The target is a DUF6879 family protein from Nocardia.

Target sequence: MLLRLNDEPDLWESLFAECEHEAFHLETLDAYSVASESEPLRRFLAGEPADNTWFDPWRSLVRHTTGRGVAIRRVRVLTEPVSDYHRWILTLNLESIEAGEDIRYLPRHNAGEPPLTEDFWLLDGSRVAFHARDTATRGRGVVITEDPGLVGYCVEQRNRVWKLATPFSEYVEHIA

Starting binder sequence: MVIKLEVGEYKNIEVAIDEDGFLMALVSKQPGLPPVAIISIDLKTGKSEIRFYPGKEKEFKEKAEELVKEIVEEVKKRR

Structure prediction before any mutation:
């Protein structure tokens, strides 16, 4: 079990470089407070043109990783009607999908039981990274574990939610 | 900085601390077992947040405040 803080340079680059097959991300909140997202979200809500250059490092990492044949998959669980945060996120997802990410959406009322309680990355079905946050506004680090019990729990959750979730383009059409 | 601690029945507490005095503690009863909680503490403000793993909240909640105090004391000794 390993604690990694967000002030480590290239944390996500190193985690993805170790992946051979898949990086899967579950996101369960209706809103996130991330400092780099504040101004882009404000511009979106004000009807101003997007400037997504802040997103270039992530987009490049996704393109490089998927270009190596590693799948990057994401499920976003959300409460309907879609929040302003998620309305903005849907526009940003187009860039991630262009870079090779496979994104699906799962309305919370369709998620079934038990309730999903934690966001995580599941790496190659064998390592789990959990986010640690000091407030709703800032992520401060990740907990990385290979513990068989916790990995097995996350594998089961991934398999369940991926099957239930709706592919991005289909979801966008349904909420239009 | 990374520190390993033992506090009472929690025999595997891994603590990481950044340059700003924010710390994150991963609390397990034993090495190799899943954590029961993640504790975040801002040493400058004294504010803490505890995230319980599924099914552990009732078991851990009453012990959490004392554990936070002991983690802070140990960390301050080593800074």
């Amino acid at each position: 079990m390993l604690l990694r803080l967000n002030d480590e340079p290239d944390l996500w680059e190193s985690l993805f470089a170790e992946c051979e097959h898949e990086a899967f991300h579950l996101e369960t909140l209706d809103a996130y407070s991330v400092a780099s997202e504040s101004e882009p979200l404000r511009r979106f809500l004000a009807g101003e043109p997007a400037d997504n250059t802040w997103f270039d490092p992530w987009r490049s990492l996704v393109r490089h990783t998927t270009g190596r044949g590693v799948a990057i998959r994401r499920v976003r669980v959300l409460t309907e009607p879609v929040s302003d945060y998620h309305r903005w996120i849907l526009t940003l997802n187009l860039e991630s999908i262009e870079a090779g990410e496979d994104i699906r959406y799962l309305p919370r009322h369709n998620a079934g039981e038990p309730p999903l309680t934690e966001d995580f990355w599941l790496l190659d079905g064998s390592r789990v990274a959990f986010h640690a946050r000091d407030t709703a506004t800032r992520g401060r680090g990740v907990v990385i574990t290979e513990d068989p019990g916790l990995v097995g729990y996350c594998v089961e959750q991934r398999n369940r939610v991926w099957k239930l979730a709706t592919p991005f383009s289909e979801y966008v059409e349904h909420i239009a | 900085m990374v520190i390993k601690l033992e506090v009472g029945e929690y025999k595997n507490i891994e603590v990481a601390i950044d340059e700003d005095g924010f710390l994150m503690a991963l609390v397990s009863k034993q090495p190799g077992l899943p954590p029961v909680a993640i504790i975040s503490i801002d040493l400058k403000t004294g504010k803490s947040e505890i995230r319980f793993y599924p099914g552990k909240e009732k078991e851990f909640k009453e012990k959490a405040e004392e554990l936070v105090k002991e983690i802070v004391e140990e960390v301050k000794k080593r800074r």

Nothing here was measured: every structure and every effect on binding comes from a computer prediction.

What happens when the binder takes L26I, in its third strand, together with Y53F, in a loop?

This mutant is predicted to bind far better and becomes the current lead. The starting design has no reliable placement on the target, whereas now I26 rests against target T145, and F53 against target L150 and Y153. Losing the tyrosine hydroxyl may suit that hydrophobic patch, but the credit cannot be divided between the substitutions.

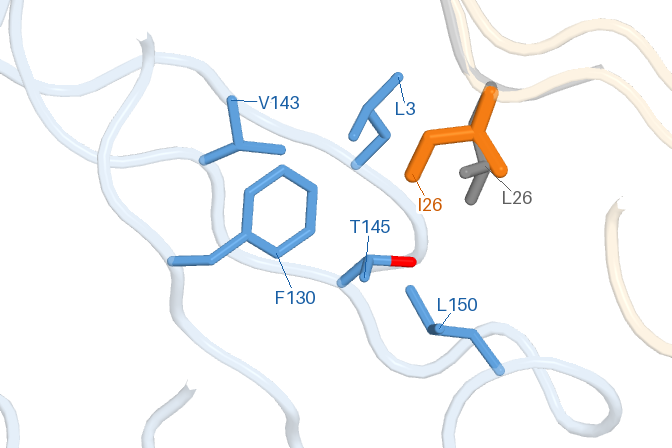
L26I near target L3, F130, V143, T145 and L150, with the old binder laid onto the new pose; the old side chain is gray, the new one orange and target residues blue. In every panel, a dashed line is a polar contact in that particular model; the text goes by what most predictions agree on, which may be fewer bonds.

What does E14A do in the binder's second strand?

Predicted binding is essentially unchanged, so the lead keeps E14. The glutamate lies against target L2 and L3, close to the like charge of target D147. Alanine removes that charge but only grazes L3, so relief from repulsion may be offset by lost packing.

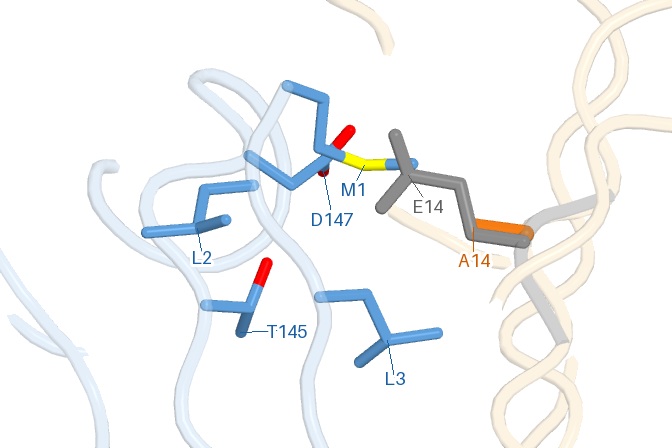
E14A beside target L2, L3, T145 and D147.

How does reversing a charge with K47E, in the fifth strand, turn out?

It comes out ahead in the prediction and is carried forward. The lysine has no lasting contact with the target, while the glutamate forms a hydrogen bond to target T135. A carboxylate is a good acceptor for a threonine hydroxyl, which plausibly explains the gain.

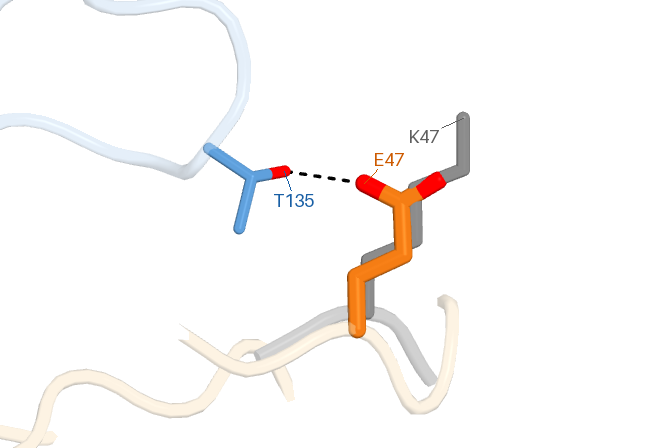
K47E with target T135.

What about I26H in the third strand?

The mutant is predicted to bind far worse and is dropped. Isoleucine sits against target L3 and T145, whereas histidine meets target M1 instead. Binder N12 also loses its hydrogen bond to target D147, and binder E14 leaves target L3. A flat, polar ring seems a poor replacement for a branched hydrocarbon here.

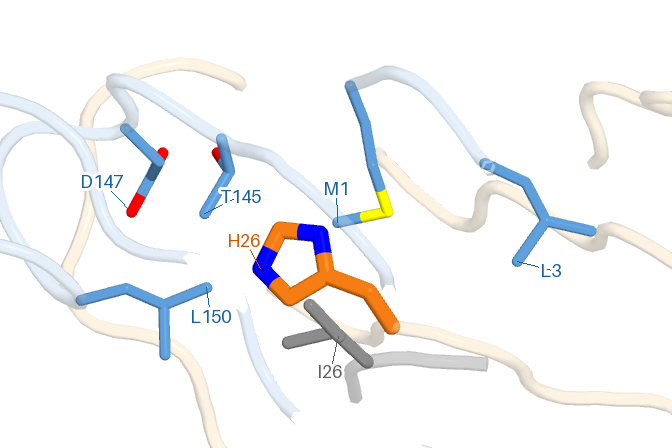
I26H among target M1, L3, T145, D147 and L150.

How do I3M, in the first strand, and E14L, in the second, fare together?

Predicted binding is improved, and both join the current lead. Binder position 3 makes no consistent target contact with either side chain. L14 packs against target D147, which the glutamate approached with a like charge. Removing the charge while keeping bulk is an attractive explanation, though neither substitution is tried alone. The gain comes despite binder I26 easing off target T145 and binder D42 losing a salt bridge to target R140.

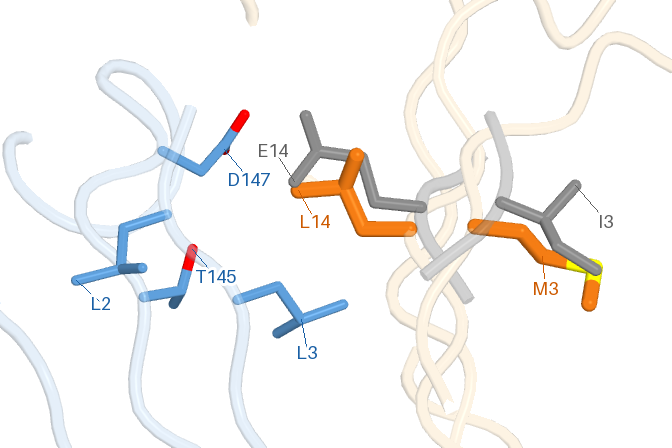
E14L and I3M, with target L2, L3, T145 and D147.

What follows from pairing S40L, in the fourth strand, with V72I, in the helix?

The pair comes out behind in the prediction, and neither is kept. Serine and leucine at position 40 both just brush target R133, and position 72 has no stable target contact. Binder E49 gains a contact with target T135, but the contacts do not explain the setback.

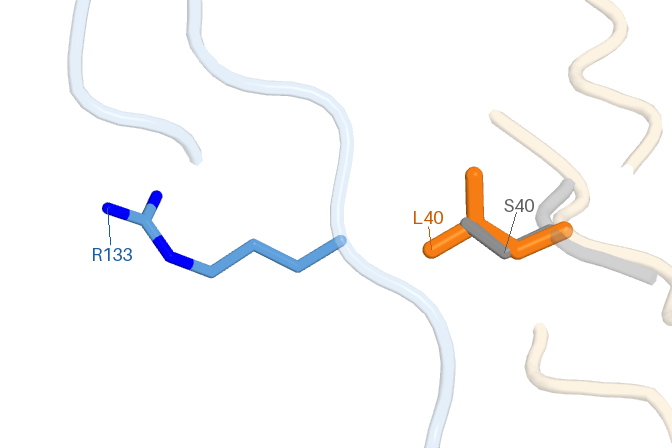
S40L next to target R133.

And M24Q in the third strand, combined with K29Y in a loop?

Predicted binding is sharply reduced, so the lead stands. Methionine lies against target A132 and V143, while the more polar glutamine only skims target F130 and A132. Position 29 stays free of lasting target contact. The looser packing may matter, but this mutant cannot show which substitution is responsible.

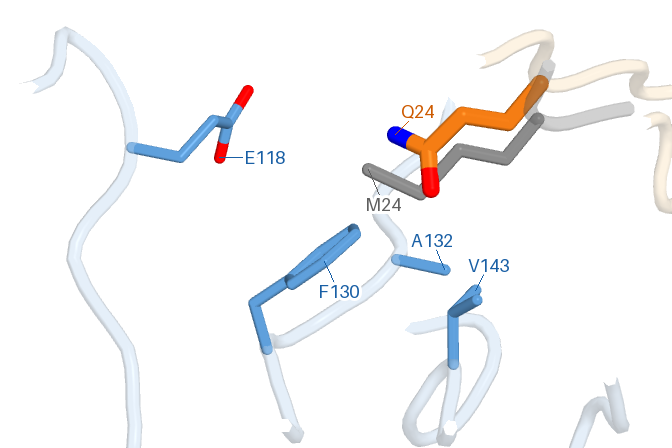
M24Q with target E118, F130, A132 and V143.

How does I26H behave now that the lead carries M3 and L14?

It falls far behind in the prediction and is discarded. Here isoleucine only lightly touches target L3, T145 and L150. Histidine packs against target F130 and L150, but binder F53 loses its own contact with L150, and a new salt bridge from binder D20 to target R140 does not compensate. Making contact is apparently not enough when a polar ring lands among hydrophobic side chains.

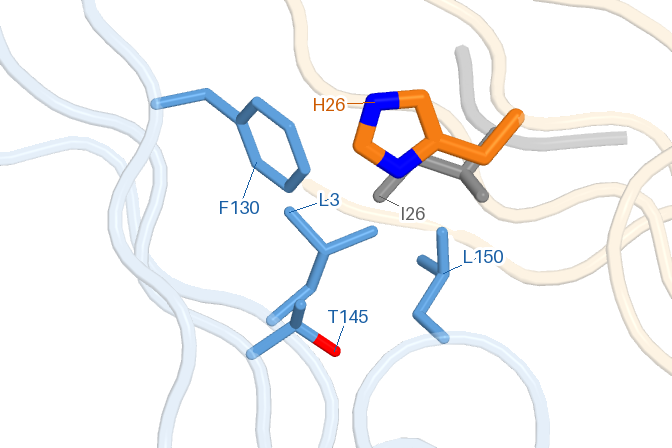
I26H amid target L3, F130, T145 and L150.

What is the effect of F52L in the fifth strand?

The mutant is predicted to bind worse, and F52 stays. Phenylalanine has only a glancing contact with target L116, while leucine makes a backbone hydrogen bond to target T117. Binder I26 regains target T145, but binder R51 comes close to target R133. Those neighbouring positive charges may outweigh the new contacts.

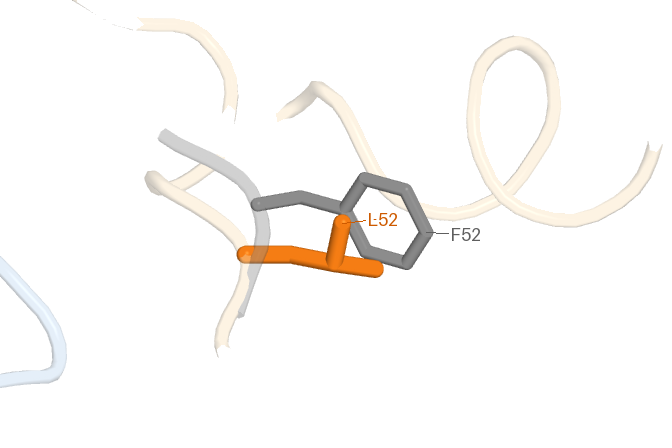
F52L, with no target residue close enough to be drawn.

What does V2S do in the first strand?

It comes out ahead in the prediction and enters the current lead. Valine rests on target L3, whereas the smaller, polar serine hardly reaches it. The contacts offer no clear reason for the improvement.

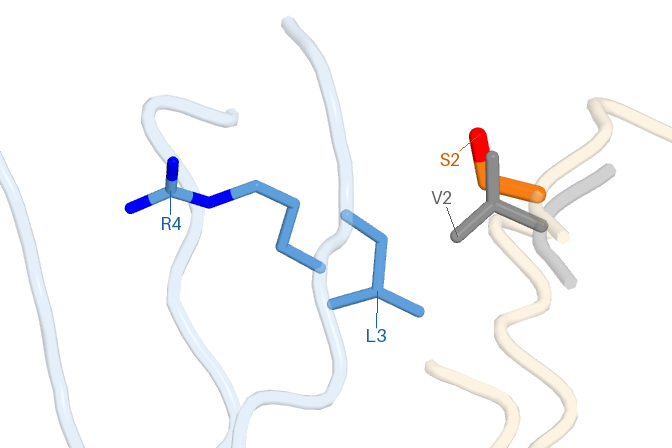
V2S near target L3 and R4.

What if I26H and S40L are made together in this lead?

The mutant is predicted to bind much worse and is set aside. Isoleucine packs against target L3 and F130; histidine meets target F130 and L150 and forms a hydrogen bond to target E118. Position 40 still just grazes target R133. Some contacts appear elsewhere, but binder I38 leaves target F130, binder R51 loses its packing against target E118, and binder E47 loses its bond to target T135. The result matches the earlier histidine mutants, though S40L may contribute.

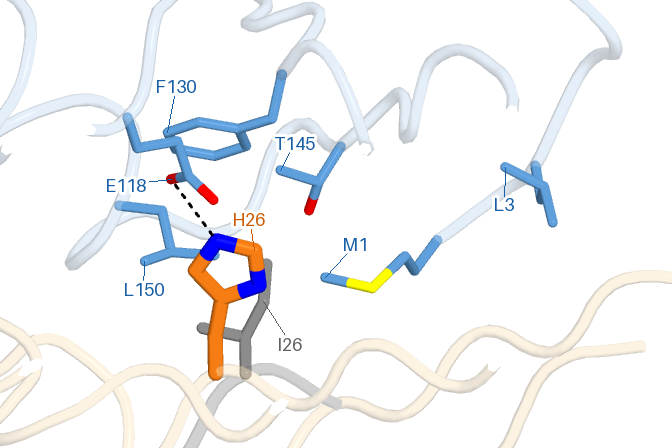
I26H with target L3, E118, F130, T145 and L150.

How does S40L do alone?

Predicted binding is reduced, and serine is retained. The faint contact with target R133 remains and binder D20 gains a salt bridge to target R140, but binder I38 again leaves target F130 and the bond from binder E47 to target T135 is lost. The bulkier leucine may be unsettling its neighbours.

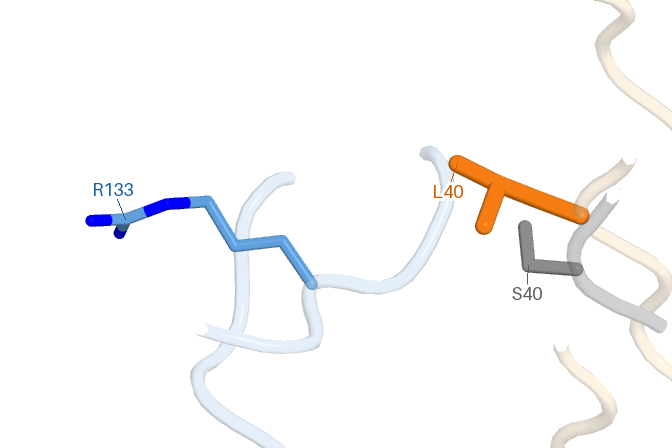
S40L beside target R133.

Does E65D, in the helix, make a difference?

Predicted binding is about the same, and the lead keeps E65. Neither acid has a persistent contact with the target, so shortening the side chain while preserving its charge probably matters little.

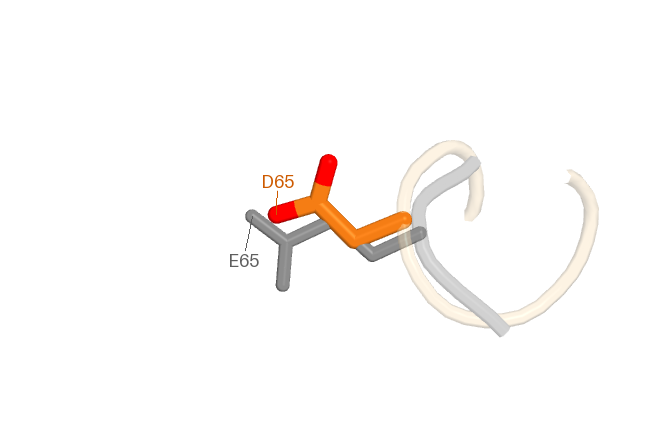
E65D, with no target residue near enough to show.

What about V72I by itself, also in the helix?

It comes out level in the prediction and is not adopted. Neither side chain engages the target steadily. This suggests that S40L caused the setback when the two were paired.

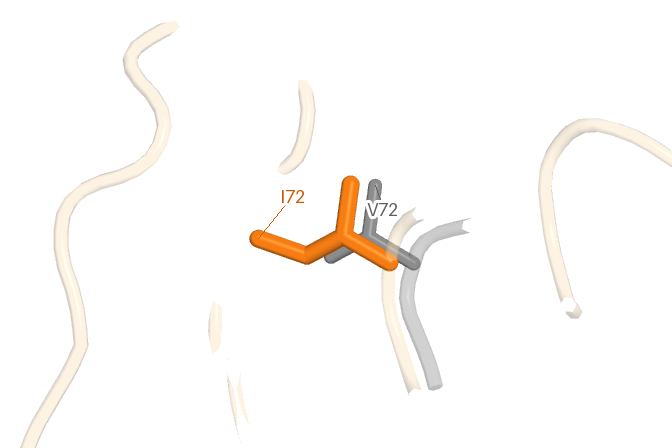
V72I, with no target residue within drawing range.

What happens with F22L in the third strand?

Predicted binding hardly moves, so F22 remains. The ring lies against target R133, D134 and R140, and leucine keeps the contacts with D134 and R140. Binder S40 gains a hydrogen bond to the backbone of R133 and binder E49 meets target T135, while binder R51 nears the like charge of R133. These changes may cancel, and an aromatic ring does not seem essential.

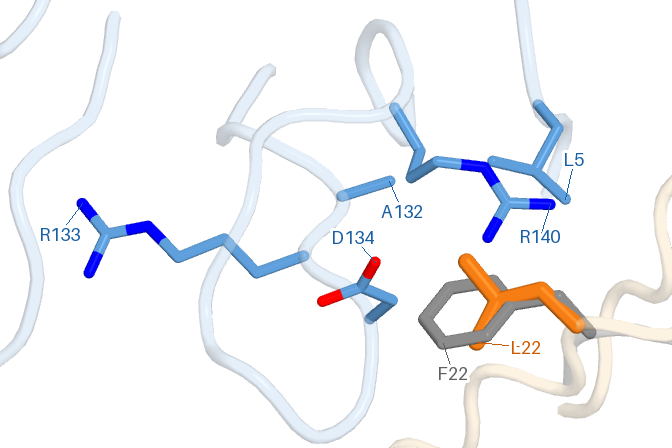
F22L with target L5, A132, R133, D134 and R140.

How does F53D, in the loop after the fifth strand, compare?

Predicted binding is greatly reduced, and the substitution is rejected. Phenylalanine nestles against target L116, L150 and Y153, while aspartate holds no lasting target contact. A short, charged side chain is probably unable to cover this hydrophobic patch, and new packing by binder A16, I26 and I38 does not make up for it.

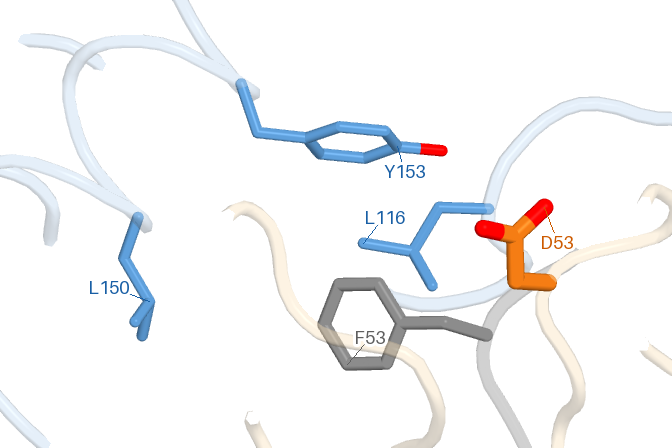
F53D with target L116, L150 and Y153.

What does lengthening an acid with D18E do in the second strand?

The mutant is predicted to bind worse, so D18 stays. Aspartate rests against target L5 and forms a salt bridge with target R140. Glutamate loses both interactions and only brushes R140, which pairs with binder D20 instead. The charge is the same, so the extra length likely spoils the fit.

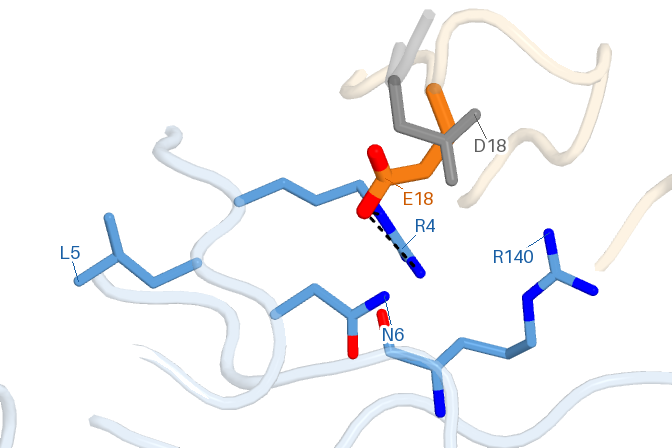
D18E near target R4, L5, N6 and R140.

How does M24Q fare alongside the loop substitution P31T?

Predicted binding is roughly unchanged, and the lead is left as it is. This time glutamine keeps methionine's packing against target A132 and V143, and T31 reaches target P148, where proline had no steady contact. Binder S40 also gains a hydrogen bond to the backbone of target R133. Glutamine can evidently be tolerated at position 24, so its polarity alone does not account for the earlier result with K29Y.

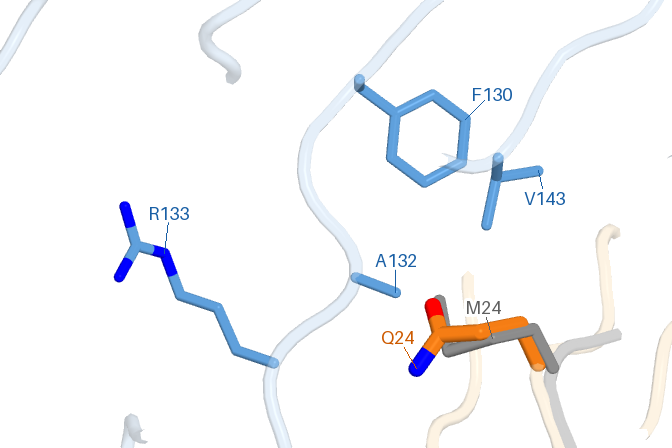
M24Q with target F130, A132, R133 and V143.

The best design overall carries V2S, I3M, E14L, L26I, K47E and Y53F. It is predicted to bind far better than the start, with a confidently modelled interface.

Final binder sequence: MSMKLEVGEYKNILVAIDEDGFLMAIVSKQPGLPPVAIISIDLKTGESEIRFFPGKEKEFKEKAEELVKEIVEEVKKRR

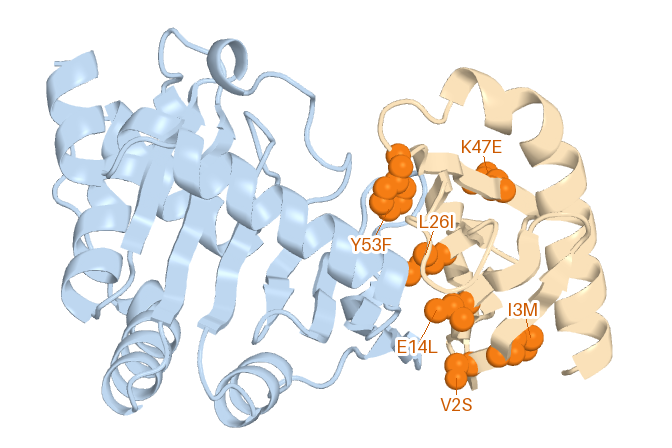
The whole final complex, with the target pale blue, the binder pale orange and the side chains that differ from the start as orange spheres.

So what does this target want from a binder?

The predictions favor a hydrophobic core presented by the binder's strands and loops. Binder F53 covers target L116, L150 and Y153, flanked by binder P35 and P54. Binder I26 meets target L3 and F130, with binder I38 also on F130 and binder L14 and A16 also on L3. Position 24 needs a side chain able to lie against target A132 and V143, and position 22 accepts phenylalanine or leucine against target D134 and R140.

Around that core, they favor well-placed polar partners: salt bridges from binder D18 to target R140 and binder R51 to target E118, and hydrogen bonds from binder N12 to target D147 and binder E47 to target T135. Small serines suit binder positions 2 and 40, and an uncharged leucine at 14 appears to suit the neighbourhood of target D147.

The predictions argue against histidine at binder position 26 and aspartate at 53 most strongly, and also against a longer acid at 18 and leucine at 40 or 52. Conservative substitutions at helix positions 65 and 72 make little predicted difference.